Designing a minibinder for a Phycisphaerales nucleotidyltransferase domain

The chemical problem at this site was how to cover a helix rich in leucine and glycine, which offers few polar side chains, while also satisfying the charged and hydrogen-bonding groups around it. The target was a nucleotidyltransferase domain-containing protein from Phycisphaerales, possibly one domain of it, and the binder was a 74-residue helical miniprotein. Every structure and binding outcome here was computed, not measured.

Target sequence: MGQRNNMLVINGVSFDLDAISSLCRRAGVVRAYLFGSILTDRFTPQSDVDILVETDADHRPGLLALGGLQMDLSELVGRTVHLSMLSGVPMEDRRRLLSGARVLDAA

Starting binder: SEEEEEEEEAEEEVRTLQRLARRAERLRNGESRLARMAPNALRILMRVGRGDPDFWEAFREIYRALEEILRRNQ

Folding the sequences together gives this model.
Amino acid sequence: MGQRNNMLVINGVSFDLDAISSLCRRAGVVRAYLFGSILTDRFTPQSDVDILVETDADHRPGLLALGGLQMDLSELVGRTVHLSMLSGVPMEDRRRLLSGARVLDAA
Amino acid sequence: SEEEEEEEEAEEEVRTLQRLARRAERLRNGESRLARMAPNALRILMRVGRGDPDFWEAFREIYRALEEILRRNQ
Repeated sequence: MGQRNNMLVINGVSFDLDAISSLCRRAGVVRAYLFGSILTDRFTPQSDVDILVETDADHRPGLLALGGLQMDLSELVGRTVHLSMLSGVPMEDRRRLLSGARVLDAA
Repeated sequence: SEEEEEEEEAEEEVRTLQRLARRAERLRNGESRLARMAPNALRILMRVGRGDPDFWEAFREIYRALEEILRRNQ
């Protein structure tokens, strides 16, 4: 069923891209990215996983739906996931943040 | 002052929401997805902060969800 065909492994953490894409789509998220320590050598077994999400400006999911996504992603990944919204990132920081981010895209 | 009173009222509203979330968490029975989602939604709300124009709409969304959880468990 493709459970092991589309895995991204970074710093010892496995990301099932098909499952992540399905969860994001159901929650109204149009794109998700890894950012933060997970992409660096500062990541530890105690580190949380930072995920940045983009939502459709015209059809934004409510915070309860995003809370459900955060919960589901944490269970899927096996670590605490912290969701951040791109709209909440200061404009001057967005290009830098995205240039270092890794998209969570089911190819 | 009027600004001081407004800030105190906002802080009390946030404390009220946090108390409701703790009560709902204590009712955790694994069968209510809504009860499990609300703490995650509250954490997102706290990161957004009161300065965000959508804060109070989101606050009310979470508040209604928590009230429903608590009402159902009476």

At the start, the binder's second and third helices surrounded target L63 and L64, with salt bridges to target R60 and D72 on either side. Each mutant was built on and compared with the reference, meaning the best design up to that point.

1. With D54E, predicted affinity fell. Binder D54, in the third helix, had formed the salt bridge to target R60, and the mutant could not be placed reliably on the target. Glutamate keeps the charge and adds a methylene, so its reach may have been a poor match in this background, but there were no trustworthy contacts to check.

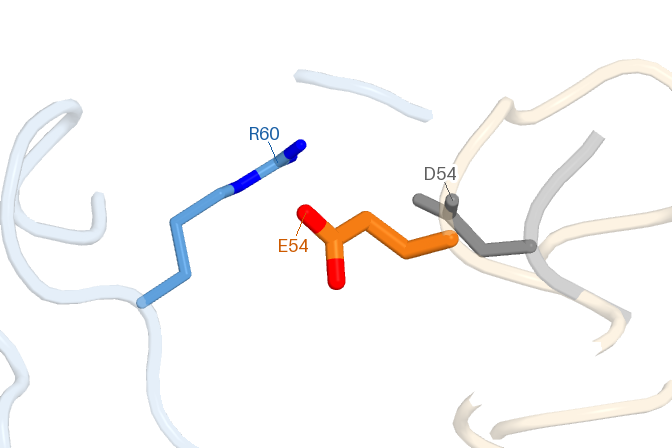
Binder D54E beside target R60, with the old side chain gray, the new one orange and target residues blue. The close-ups each come from a single predicted structure, whose polar contacts are dashed; the discussion ignores those that don't recur across predictions.

2. R47E was computed to be favorable and became the reference. In the second helix, R47 had hydrogen-bonded to target Q70 and the L83 backbone. E47 bonded to target S84 instead, and binder R43 took over the old partners. Binder N40 gained a bond to the target G67 backbone while leaving M71. The charge reversal probably let the binder share out the polar sites along the target's strand more effectively.

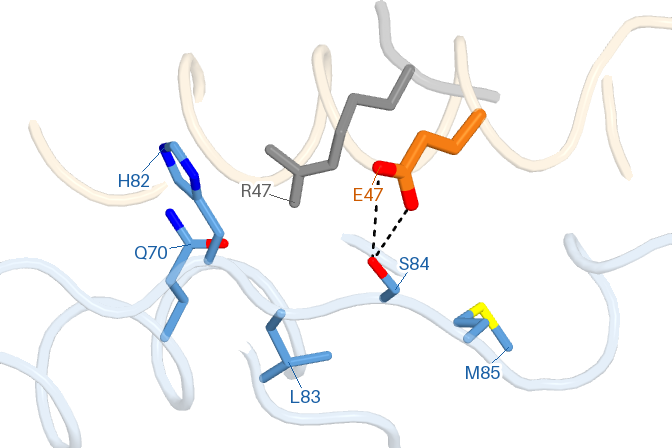
Binder R47E with target Q70, H82, L83, S84 and M85.

3. Combining V48L and D54E made predicted affinity fall sharply. Binder V48, in the loop after the second helix, had rested on target M85, while D54 paired with R60. The mutant had no dependable binding geometry. Since D54E had caused that problem alone, the larger leucine could not be blamed.

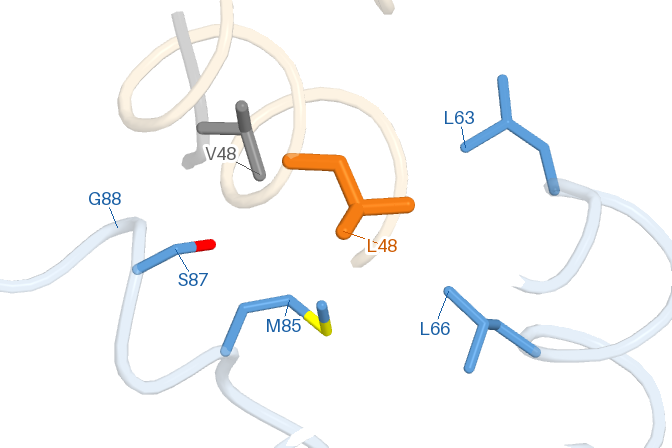
Binder V48L with target L63, L66, M85, S87 and G88.

4. L34W, R36K and A58G together were computed to be unfavorable. In the second helix, W34 kept the leucine's contact with target L64, and K36 stayed against M71 but lacked the arginine's salt bridge to E75. In the third helix, G58 only grazed target L63, and binder I62 moved into contact there. Binder I44 and V48 also lost hydrophobic contacts. The missing salt bridge was a plausible cost, though no edit was isolated.

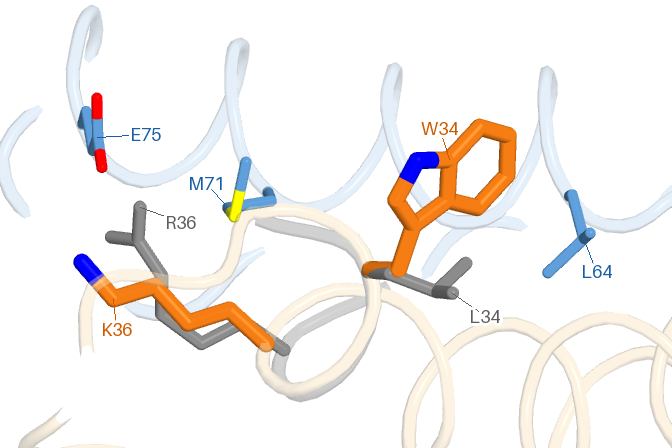
Binder R36K and L34W with target L64, M71 and E75.

5. Predicted affinity rose with E13Q and A58G, and both were carried forward. Position 13, in the first helix, made no lasting contact with the target. Removing the methyl at 58 again brought binder I62 against target L63 as I44 left it. Binder E61 now touched G62 and gained a hydrogen bond to the L64 backbone. Glycine may have let the third helix sit closer, although E13Q could have contributed indirectly.

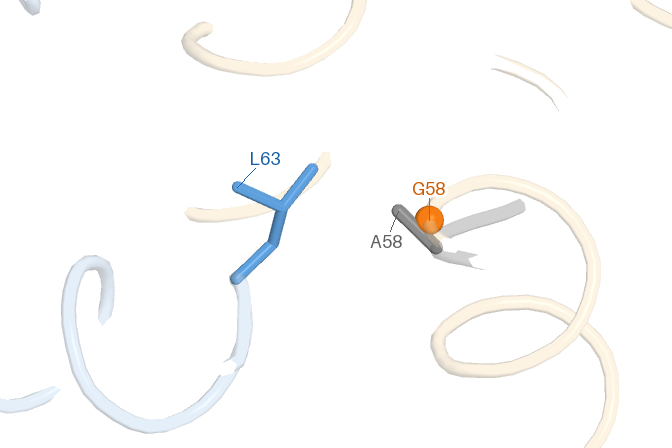
Binder A58G next to target L63.

6. The reversions E47R and G58A were computed to be strongly unfavorable. E47 had been hydrogen-bonding to target H82 and S84, whereas arginine bonded to the L83 backbone. A58 regained contact with target L63, but binder A41 lost it, and M37 and N40 lost their interactions with G67. This suggested a poorer seating of the second helix and agreed with the earlier gain from R47E.

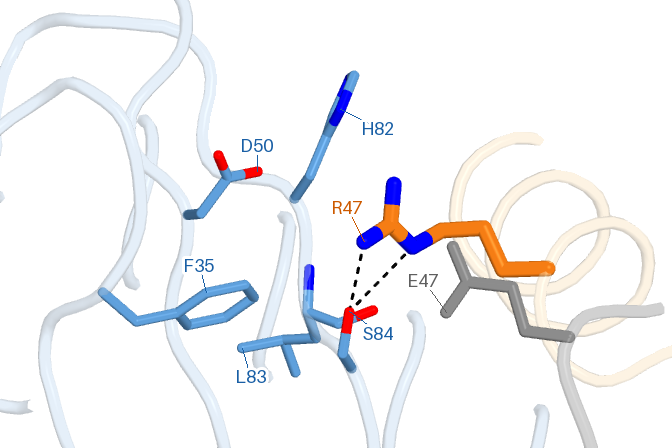
Binder E47R with target F35, D50, H82, L83 and S84.

7. R36F with A65L brought a large fall in predicted affinity. F36 still lay against target M71 but could not form the salt bridge to E75. Binder L65, in the third helix, touched target L64 as alanine had, while E61 lost its G62 contact and its bond to the L64 backbone. A new bond from binder D52 to target S87 did not compensate. The lost charge, crowding by leucine, or both could have been responsible.

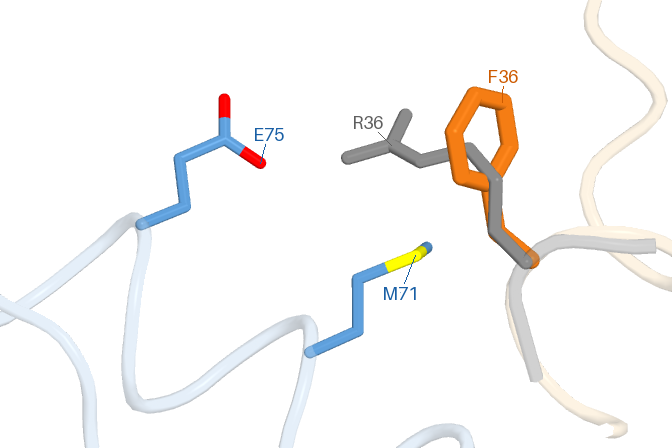
Binder R36F with target M71 and E75.

8. L45I alone was computed to be very unfavorable. Both isomers touched target L63 from the second helix, but with isoleucine, binder A41 lost L63, M37 shifted from G67 to M71, and E61 lost G62. Hydrophobicity was essentially unchanged, so shape was the likely cause. Isoleucine branches right beside the backbone, which may have disturbed the fit around L63.

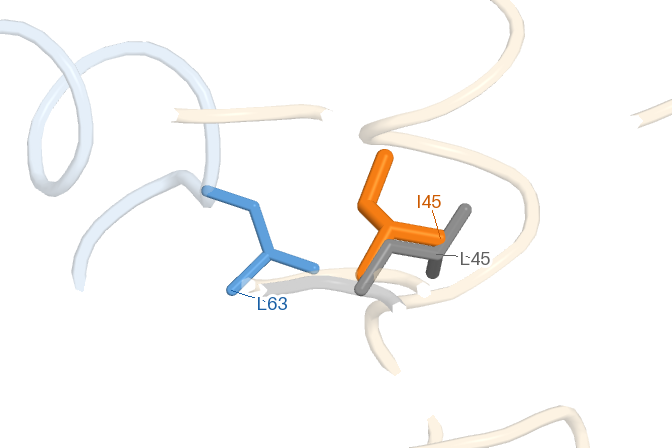
Binder L45I against target L63.

9. M37I and V48S left predicted affinity about level, and neither was kept. In the second helix, I37 covered target L64, G67 and G68 as methionine had, and added M71. The small, polar S48 gave up valine's contact with M85. A gain and a loss may have cancelled, or both edits may have mattered little.

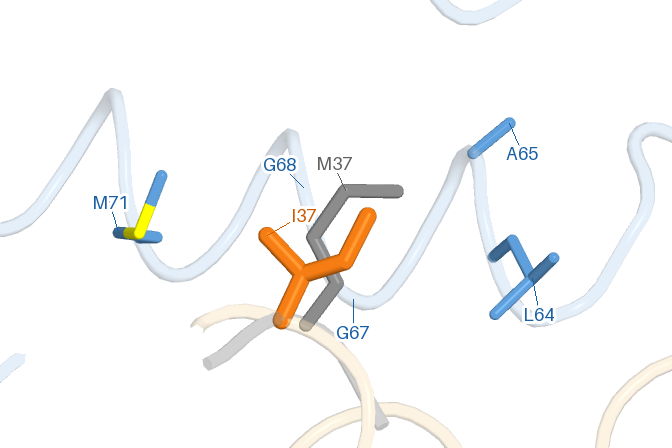
Binder M37I with target L64, A65, G67, G68 and M71.

10. Predicted affinity fell steeply for E61H plus A65V. Binder E61, in the third helix, had touched target G62 and L64 and hydrogen-bonded to the L63 and L64 backbone. Histidine kept only the nonpolar contact with L64, and V65 reached nothing beyond alanine's partner, also L64. A carboxylate is well suited to the exposed amide groups at the start of a helix, so losing that cap was a likely cost, though valine's bulk could also have mattered.

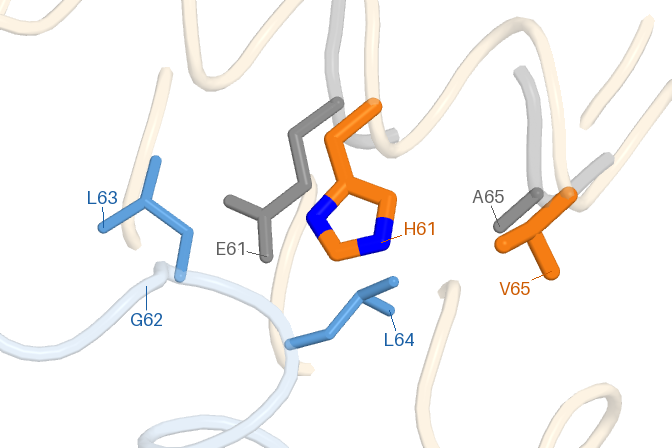
Binder E61H and A65V with target G62, L63 and L64.

11. L45M and V48L were computed to be favorable as a pair and joined the reference. M45 maintained contact with target L63, and the longer L48 spanned both L63 and M85, where valine had reached only M85. Binder I62 withdrew from L63. Flexible, unbranched methionine may have accommodated the neighboring leucine, letting the two cover this hydrophobic patch together.

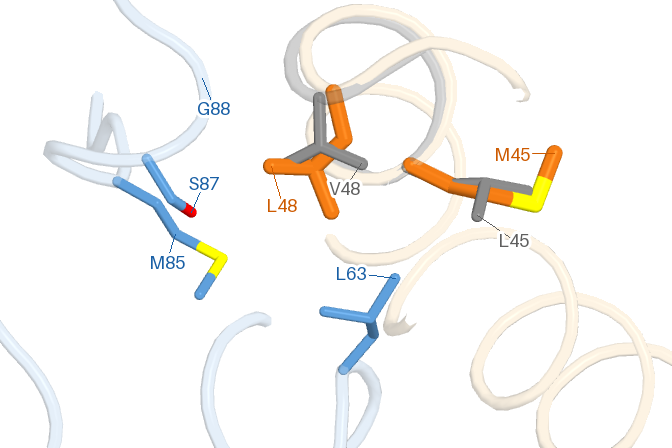
Binder V48L and L45M with target L63, M85, S87 and G88.

12. D52N with Y63R made no clear difference to predicted affinity, so the reference stood. In the binder's loop, D52 had hydrogen-bonded to target S87, and asparagine bonded to that residue's backbone. Binder position 63, in the third helix, stayed clear of the target. Exchanging one peripheral hydrogen bond for another seemed to matter little.

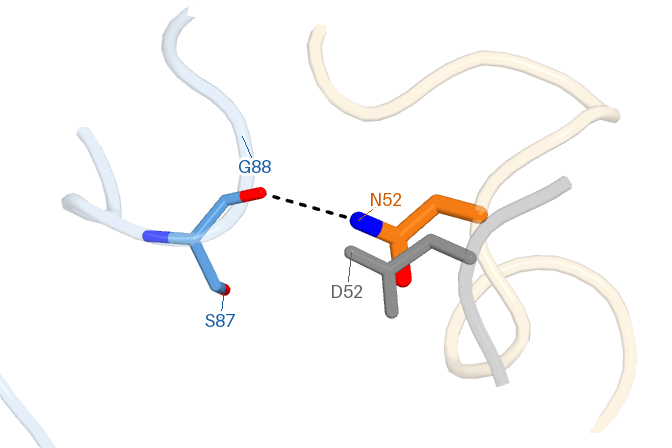
Binder D52N with target S87 and G88.

13. With E31G, P39G and D54E, predicted affinity rose, and all three were retained. Neither position 31, in a loop, nor position 39, in the second helix, engaged the target. E54 lay against target R60 and formed a salt bridge, just as D54 had, so the contacts did not explain the gain. Removing a mid-helix proline might have relieved strain. D54E had been unfavorable earlier, so its effect apparently depended on the surrounding sequence.

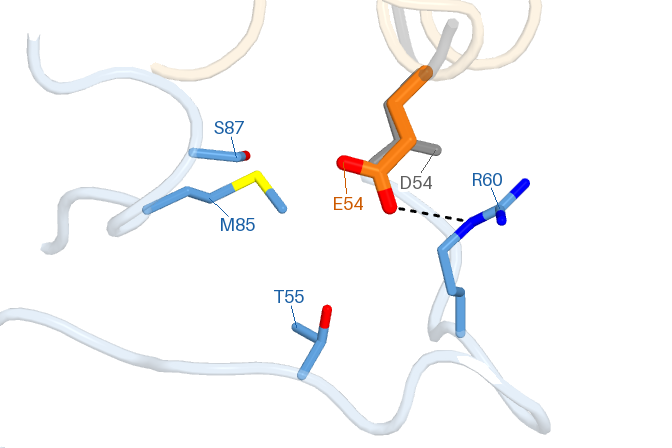
Binder D54E with target T55, R60, M85 and S87.

14. M45L and E57D together were computed to be highly unfavorable. Leucine still touched target L63, and position 57, in the third helix, had no persistent target partner before or after. However, binder E54 lost R60 altogether and E61 lost G62, while L48 picked up S87. Either edit might have shifted the third helix.

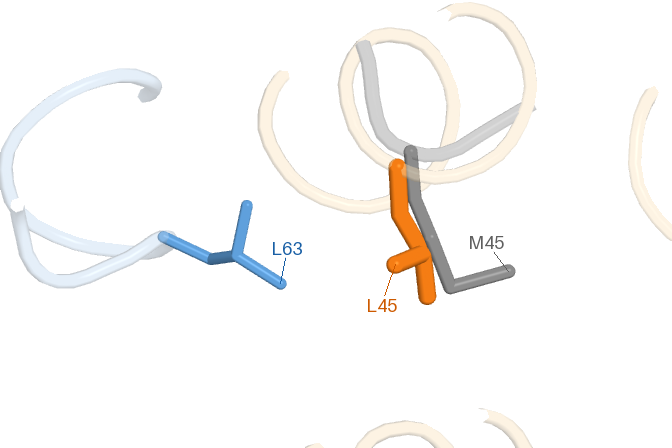
Binder M45L beside target L63.

15. Predicted affinity was essentially unchanged by T16I, G49P and D52N, which were not adopted. I16, in the first helix, stayed out of the interface. In the loop, P49 made a new contact with target G88, and N52 bonded to the backbone of S87, which D52 had only brushed. Binder E54 also bonded to S87. Extra contacts at this probably solvent-exposed rim brought no net computed benefit.

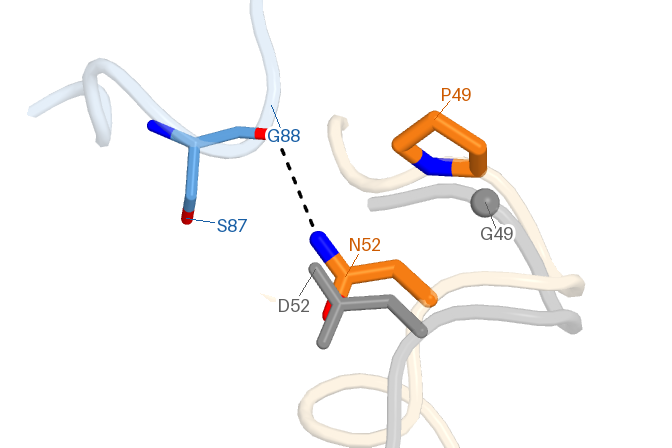
Binder D52N and G49P with target S87 and G88.

16. M45L paired with E68A caused a large drop in predicted affinity. Position 68, in the third helix, was outside the interface, and L45 retained contact with target L63, but binder E54 again lost its salt bridge to R60. Two poor results with different partner edits pointed to M45L as the likely cause in this background, although it was never tested alone.

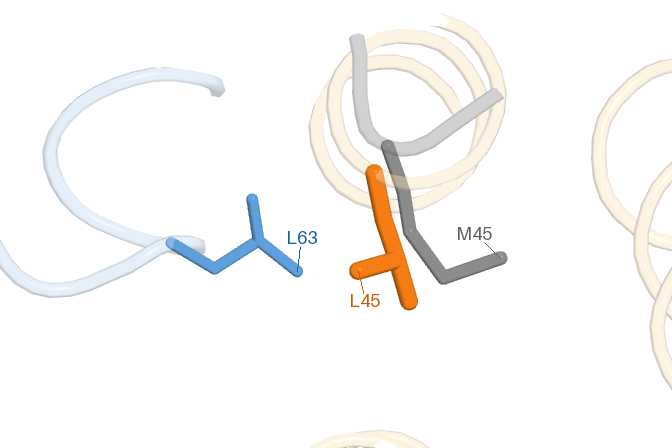
Binder M45L and target L63.

The best design overall was mutant 13, which carried E13Q, E31G, P39G, L45M, R47E, V48L, D54E and A58G. It was predicted to bind far better than the starting design, with a confidently modelled interface.

Final binder: SEEEEEEEEAEEQVRTLQRLARRAERLRNGGSRLARMAGNALRIMMELGRGDPEFWEGFREIYRALEEILRRNQ

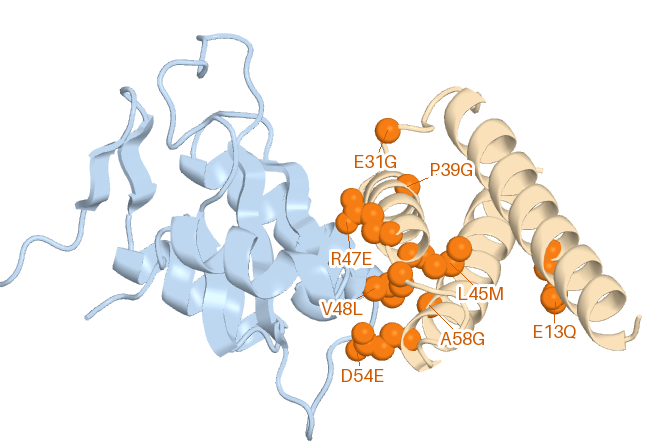
The final complex, with the target pale blue, the binder pale orange and side chains that differ from the start shown as orange spheres.

For this target, the predictions favored a closely fitted hydrophobic center. Binder M37 and A41 lay along the target helix, I44 and L48 covered M85, and M45 met L63. Position 45 did best with methionine, accompanied by leucine at 48. Small residues were preferred in the third helix, glycine at 58 and alanine at 65, though that evidence came from combined edits.

Around that center, the predictions favored well-placed polar groups: E61 capping the target backbone at L63 and L64, E47 bonding to S84, R43 serving Q70, H82 and the L83 backbone, and N40 bonding to G67 and Q70. An acid at 54 paired with target R60, with the better length depending on context. R33 paired with target D72 and, like R36, lay against M71.

The predictions argued against isoleucine at 45 and arginine at 47. Less directly, they argued against restoring leucine at 45 in the final background, replacing R36 or E61, and enlarging A65. Adding contacts near target S87 and G88 offered no clear predicted gain.